The site on the Sphingomonas protease inhibitor Inh posed a problem of mixed chemistry. Much of it consisted of loops in which exposed backbone and acidic side chains lay close to valines, alanines and prolines. A binder had to cover nonpolar surface without stranding polar groups away from water or a hydrogen-bonding partner.

The target sequence was: MMRARVMAIASVTAILAVQAATGQSGADVTAFAGHWQVAGVAVGDGGVQALADNDPSFMGKRLTFSRARLAWDRPQATHDACSNPQFMRVDKPAPAELRAQLRKLGMPRPTTFAIKCRSGNWGPADNPVVFRGAGGVLALPWYDGGMLKLVRR

The starting binder, a nanobody, was: QGQLVESGGGLVQPGGSLRLSCADAGDKFSKSTLAWYRQAPGKERELVARIRHDGSTYYADFVKGRFTISRDNAKSTLYLQMNSLKPEDTAMYYCARRSGASFEEPSYDYWGQGTRVTVSA

Predicted starting complex, target first:
Amino acid sequence: MMRARVMAIASVTAILAVQAATGQSGADVTAFAGHWQVAGVAVGDGGVQALADNDPSFMGKRLTFSRARLAWDRPQATHDACSNPQFMRVDKPAPAELRAQLRKLGMPRPTTFAIKCRSGNWGPADNPVVFRGAGGVLALPWYDGGMLKLVRR
Amino acid sequence: QGQLVESGGGLVQPGGSLRLSCADAGDKFSKSTLAWYRQAPGKERELVARIRHDGSTYYADFVKGRFTISRDNAKSTLYLQMNSLKPEDTAMYYCARRSGASFEEPSYDYWGQGTRVTVSA
């Protein structure tokens, strides 16, 4: 009496759950959260200049970044505030003009992060970014052709 | 992007007033620095006044106290109120808008075609 055991080949469809890179969510907010102060202003080379390098209208002004909000400590005329910011790394190089401003700030090879706000506006660009340099300094493209160097307070 | 169109120039007697306007068809007006420049015949173009996105102003020494720059972001319009006009104010007046560099776009200066101001008896 032979009992044949049929081995069922269970095709385990291995759903390769490729762990998606968390580029939109879960950016390390500790790199950005904190109390910041403007420690430098670099201007571009355009003909209509609104700011000077290290323009006194920005030097020493303070910002507070948190998981809930990016904002200036004192209100600005444009009322910029970014609710529930997410930071996503961007691998493409900054444009030449922004790189020139970053070099003036001593940040020639920063890491670029796109900022996605749940609501509100953050600076003049439709797609805001922040640059992170060595030693945890930040650079922020801003209004009037300025690039702002931010240091922790 | 955007087109700047000046208006309000004309002939005026010394001591008179004019209000120049600059309409901007673009969508970046409220985020931009705006300026008035002038050029008299045979002279270089010179800054008259500028106004930042936050409303802060600067005036060239020769126009302080007589001219007032202002902006209306709701109407996308820049103004220059010119009082106590002198013959030496005779020039072509240009508005300008600076588009700062962004991650997507290089910076660019935008210029209007100008409006003529003539101050003579």

Nothing was measured in a laboratory: the structures were predicted, and each effect was judged by the model's score for the interface. Residues were numbered sequentially along each chain, without an antibody scheme.

In the starting model, the binder's CDR1 set Lys28 and Lys31 against target Asp126, CDR2 reached the region around target Ala50 and Asp144, and CDR3 stretched from target Val48 to Glu97 and Phe131. Each mutant was made from and compared with the baseline, meaning the best design up to that point.

The R98L/F103D mutant ranked far lower than the starting design. In CDR3, Arg98 had hydrogen-bonded to the backbone of target Val48, while Phe103 had covered a largely nonpolar target patch including Val90, Ala94, Pro95, Val129 and Phe131. The mutant could not be placed reliably. A carboxylate on that patch was a plausible cause, but the two substitutions were not separated.

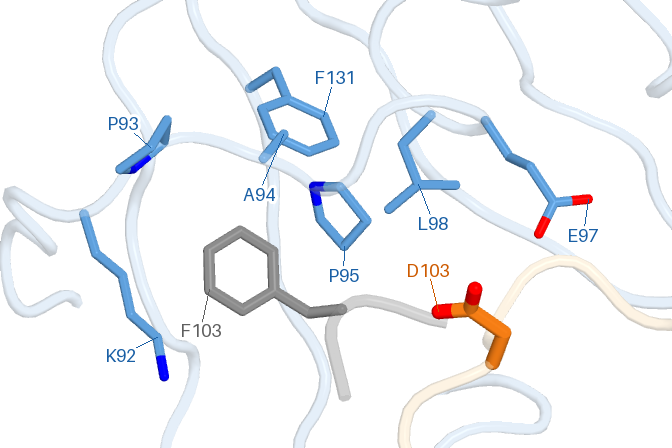
F103D is laid onto the earlier design's pose, with the old side chain gray, the new one orange, and target residues including Ala94, Pro95 and Phe131 blue. In every panel, a dashed line is a polar contact in that particular model; some don't hold up in repeat predictions, and the text doesn't count them.

D109W, in CDR3, was predicted to weaken binding. Asp109 had lain against target Gly47 and Val48 and hydrogen-bonded to their backbone. An indole cannot accept hydrogen bonds as a carboxylate does, which may have mattered, although the new pose was too uncertain to read.

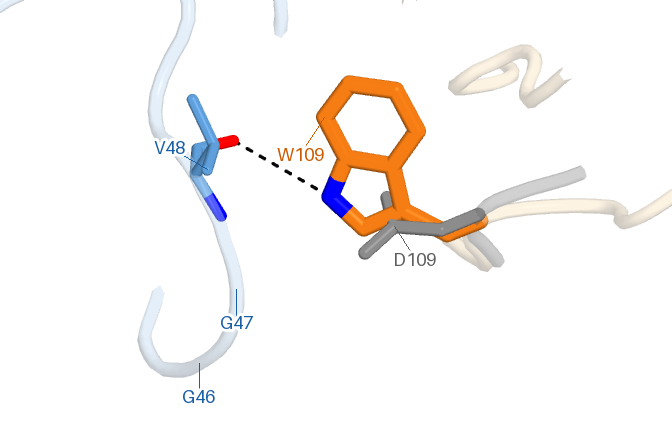
D109W is shown beside target Gly46, Gly47 and Val48.

The CDR2 substitution D54F was inferior by the score. Asp54 had only grazed target Ala77, and no dependable complex emerged with phenylalanine. With so little contact to lose, the bulk of the ring seemed the likelier trouble.

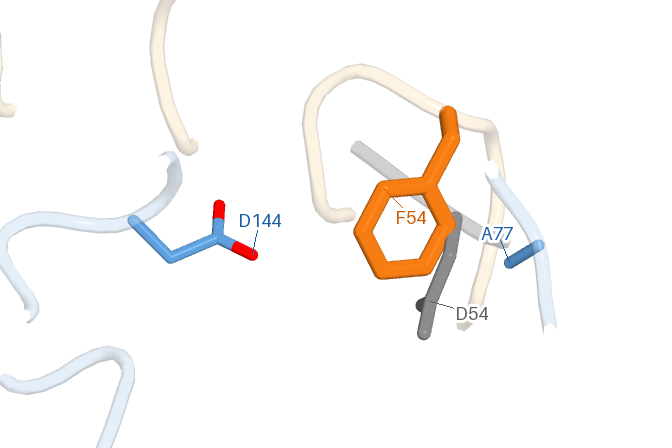
D54F appears with target Ala77 and Asp144.

S102L was expected to hurt. This CDR3 serine had been in faint contact with target Pro95, Leu98 and Ala125. Such nonpolar neighbours might have suited leucine, but the model found no convincing arrangement, perhaps because the side chain was too long for the space.

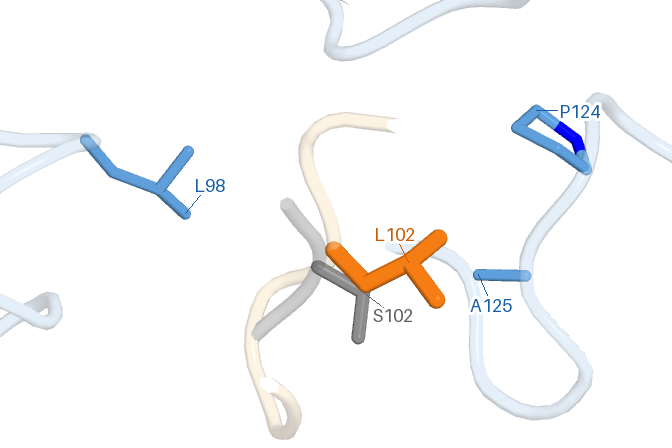
S102L is drawn near target Leu98, Pro124 and Ala125.

F103L was predicted to be tolerated. Leucine kept target Ala94, Thr112 and Val129 from the wider patch that the ring had covered. Elsewhere, binder Asp54 settled against target Ala77 and binder Ala101 against Leu98, while binder Lys31 and His53 lost packing on target Tyr143 and Asp144, respectively. An aromatic ring was apparently dispensable, but without a gain the baseline kept it.

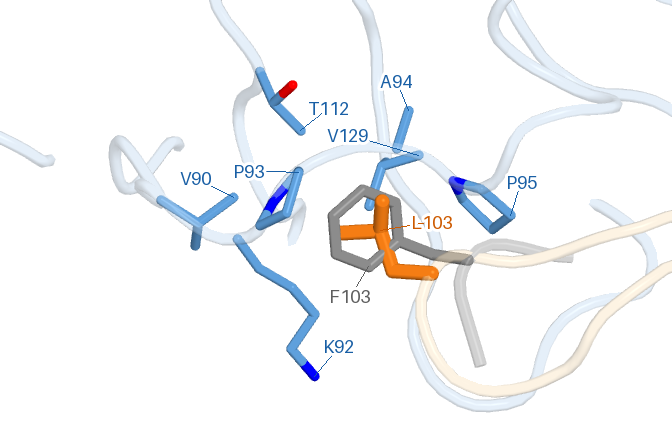
F103L is shown among target residues including Ala94, Thr112 and Val129.

With F103I, the ranking was essentially unchanged. Isoleucine rested only on target Ala94 and Val129, and the surrounding contacts shifted as they had with leucine. Nonpolar cover over this part of the patch appeared to be enough.

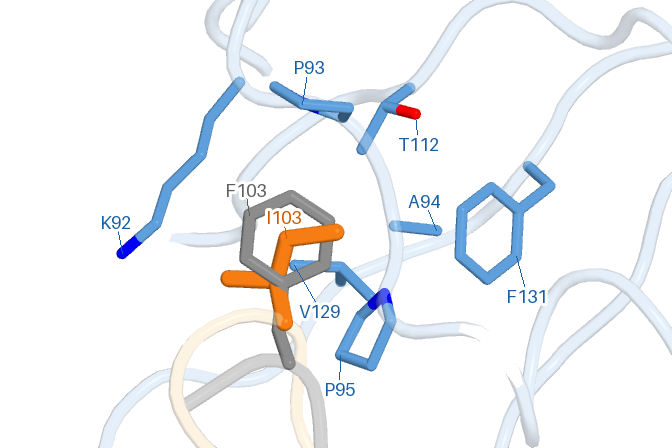
F103I appears with target residues including Ala94, Val129 and Phe131.

S32A/G100M ranked about level with the baseline. In CDR1, Ala32 gave up the serine's marginal contact with target Asp144. In CDR3, Met100 lay against target Asp144 and Gly145, where glycine had merely brushed Gly145. Binder Asp54 again gained packing while Lys31 and His53 lost some, so the changes may have offset one another.

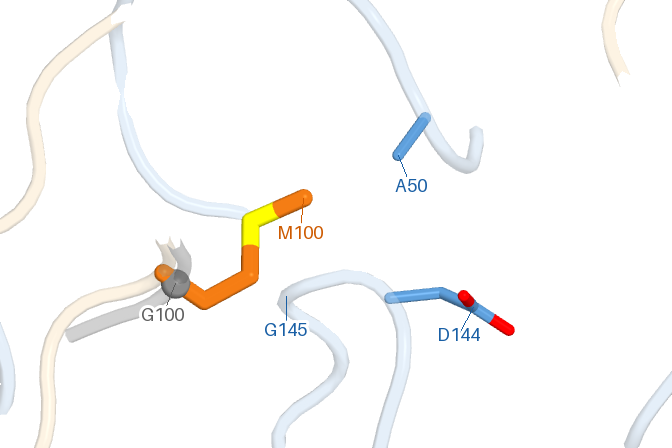
G100M is drawn with target Ala50, Asp144 and Gly145.

P106K, in CDR3, was neutral by the score. Lysine, like proline, hardly reached target Glu97. No salt bridge appeared, which suggested that simply placing a positive charge near that acid offered little.

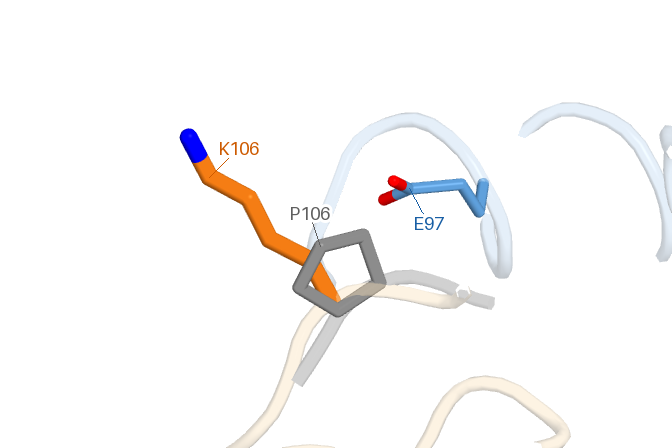
P106K is shown next to target Glu97.

A96G, at the base of CDR3, made no appreciable difference to the ranking. Both residues stayed at the fringe of target Val48. Binder Arg98 gained a hydrogen bond to the backbone of target Gly44, without evident benefit.

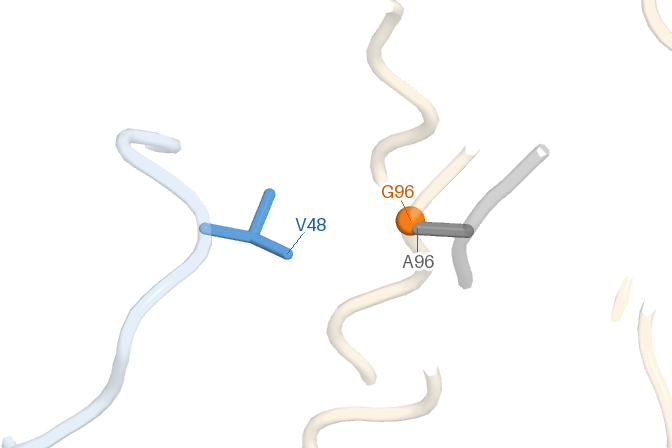
A96G appears beside target Val48.

D109Y ranked lower. The binder's aspartate had engaged the backbone of target Gly47 and Val48, whereas the tyrosine mutant had no trustworthy pose. A hydroxyl at the end of a large ring seemed a poor replacement for a compact carboxylate.

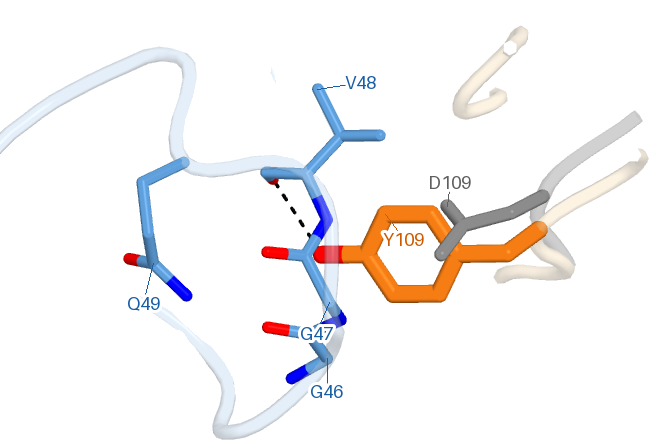
D109Y is drawn along the target loop from Gly46 to Gln49.

D109F was predicted to be damaging, and its placement was also uncertain. The phenylalanine side chain had no way to reproduce the aspartate's hydrogen bonds to the target loop. All three aromatics had now fallen short here, although they could not distinguish the cost of added bulk from that of the lost carboxylate.

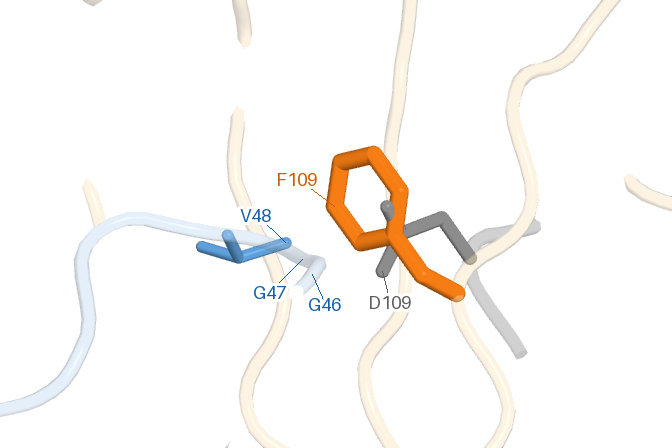
D109F is shown with target Gly46, Gly47 and Val48.

The P106A mutant ranked alongside the baseline. Contact with target Glu97 remained slight, and binder framework residue Tyr37 came to rest on target Val48. Together with the lysine result, this implied that CDR3 did not depend on proline's rigidity at this position.

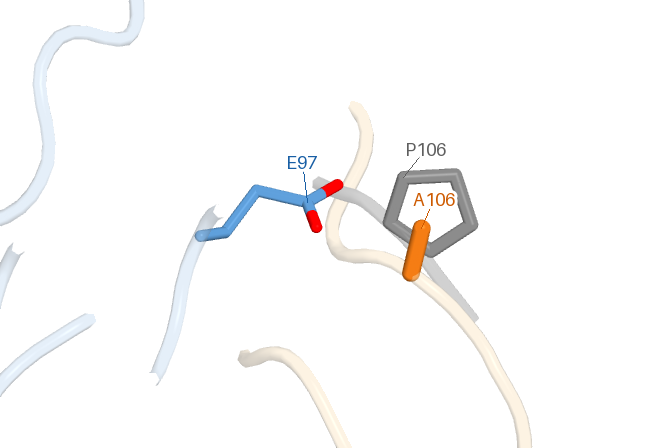
P106A appears near target Glu97.

R98Q was expected neither to help nor to hurt. Glutamine preserved both the packing on target Val48 and the hydrogen bond to its backbone, though binder Lys31 lost its bond to the backbone of target Pro124. The positive charge therefore looked unnecessary. The starting design remained the baseline.

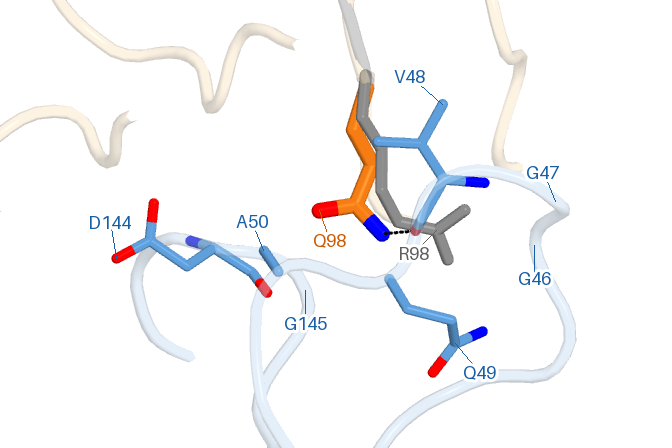
R98Q is drawn among target residues including Gly47, Val48 and Asp144.

S102T was predicted to strengthen binding and became the new baseline. Where serine had only skirted target Pro95, Leu98 and Ala125, threonine sat against Ala125. Its extra methyl group probably filled a small gap while keeping the hydroxyl, whereas leucine had added more bulk and removed that polar group.

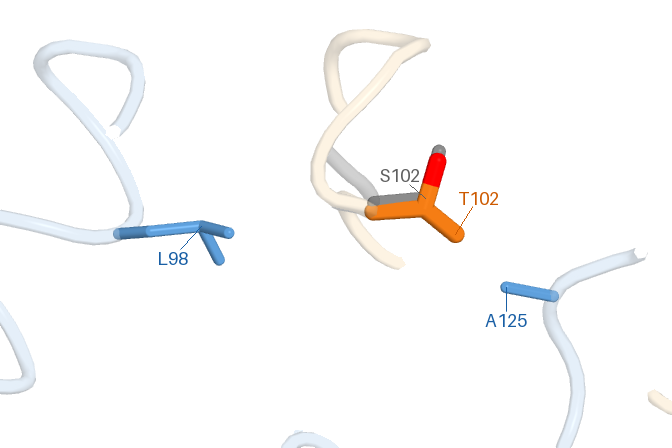
S102T is shown with target Leu98 and Ala125.

D54A, made on the Thr102 baseline, ranked higher and was carried forward. In that background Asp54 had rested on target Ala77, while alanine only lightly met Ala77 and Thr78. Binder Arg98 also lost a hydrogen bond to the backbone of target Asp45, so the contacts did not explain the gain. One possibility was relief from holding an unpaired carboxylate at the interface, obtained without the bulk of phenylalanine.

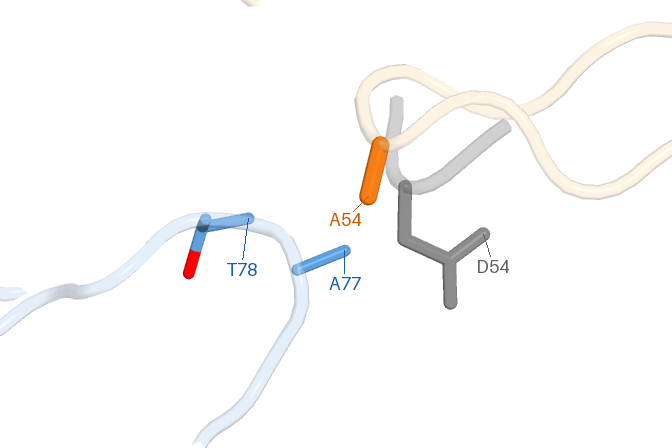
D54A appears beside target Ala77 and Thr78.

G100P/E104A was superior by the score, and both CDR3 substitutions joined the baseline. Pro100 lay against target Pro124, replacing glycine's glancing contact with Gly145. Ala104 made no lasting contact, giving up the glutamate's packing and hydrogen bond with target Asn127. Proline may have stiffened the loop, and removing an acid may have suited an aspartate-rich site, but neither substitution was tested alone.

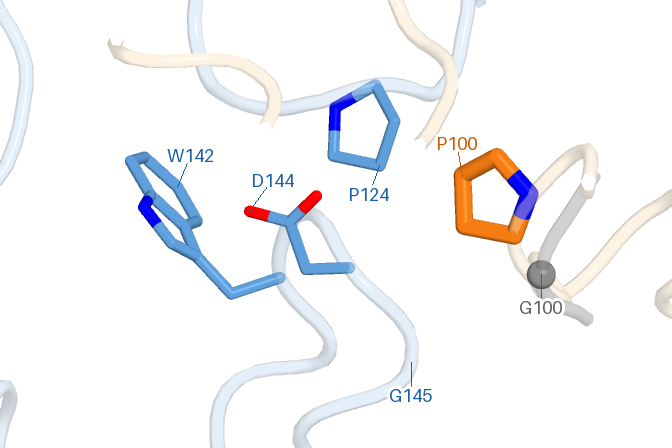
G100P is drawn with target Pro124, Trp142, Asp144 and Gly145.

S107Y, in CDR3, was predicted to be severely damaging. Serine had hydrogen-bonded to target Glu97 through both its backbone and its side chain. Tyrosine kept the backbone bond, lay against Glu97, and added packing and hydrogen bonds with target Gln101 and Gly145. However, the side-chain bond to Glu97 disappeared, and binder Arg98, Ala101 and Phe103 lost packing on target Gly47, Glu97 and Leu98, respectively. The ring seemed to gain its contacts by unsettling the rest of the loop.

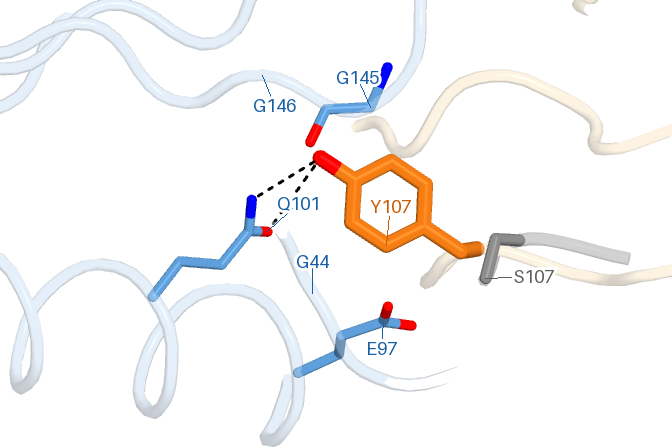
S107Y is shown among target residues including Glu97, Gln101 and Gly145.

A54Y ranked far lower than the baseline. Tyrosine pressed against target Ala77 and Thr78, which alanine had scarcely reached, so lost contact was no explanation. Taken with the phenylalanine result, this suggested that a large ring fitted poorly at this CDR2 position.

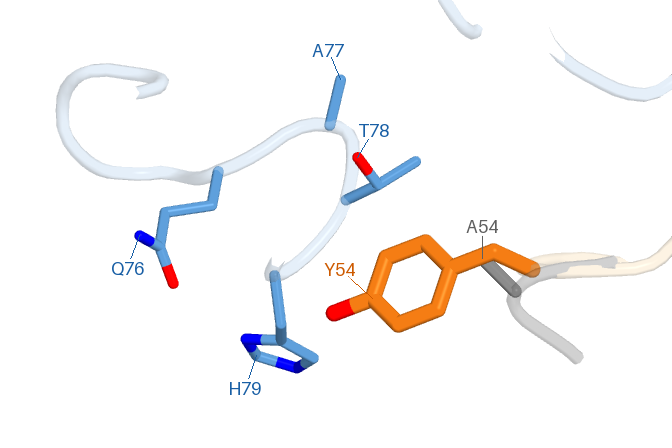
A54Y appears with target Gln76, Ala77, Thr78 and His79.

The best design overall was D54A/G100P/S102T/E104A. It ranked far higher than the start, and its interface was predicted with confidence.

Its sequence was: QGQLVESGGGLVQPGGSLRLSCADAGDKFSKSTLAWYRQAPGKERELVARIRHAGSTYYADFVKGRFTISRDNAKSTLYLQMNSLKPEDTAMYYCARRSPATFAEPSYDYWGQGTRVTVSA

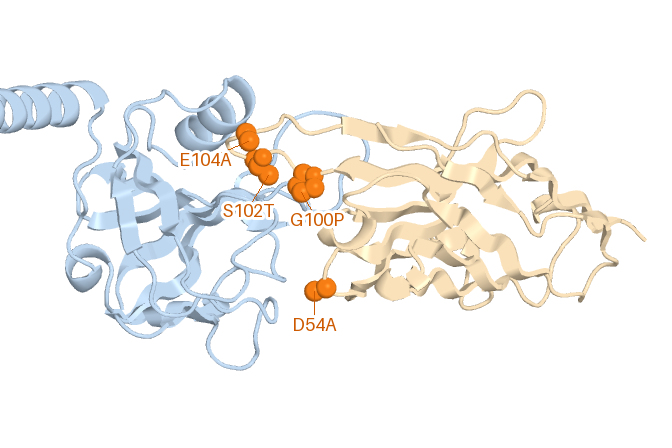
The final complex is shown with the target pale blue, the binder pale orange, and the side chains that differ from the start as orange spheres.

Taken together, the predictions favored a binder with compact polar groups facing the target's backbone and Glu97, and nonpolar cover on the patch around target Ala94 and Val129. That meant keeping binder Asp109 at target Val48 and binder Ser107 at Glu97. Binder position 103 accepted phenylalanine, leucine or isoleucine, and position 98 accepted arginine or glutamine as a hydrogen-bond donor. The modelled interface also rested on salt bridges from binder Lys28 and Lys31 to target Asp126 and from binder Arg52 to target Asp55. Binder Thr33, Arg50 and His53 added hydrogen bonds, and framework Tyr37 and Trp111 lay against target Val48, though none of these supporting residues was varied.

Around those contacts, the predictions favored small side chains on the binder: threonine at 102, alanine at 54, and proline at 100 paired with alanine at 104. They disfavored aromatics at 54 and 109, tyrosine at 107, leucine at 102, and the combination of Leu98 with Asp103. Close fit generally ranked above added bulk, even where a larger side chain touched more of the target.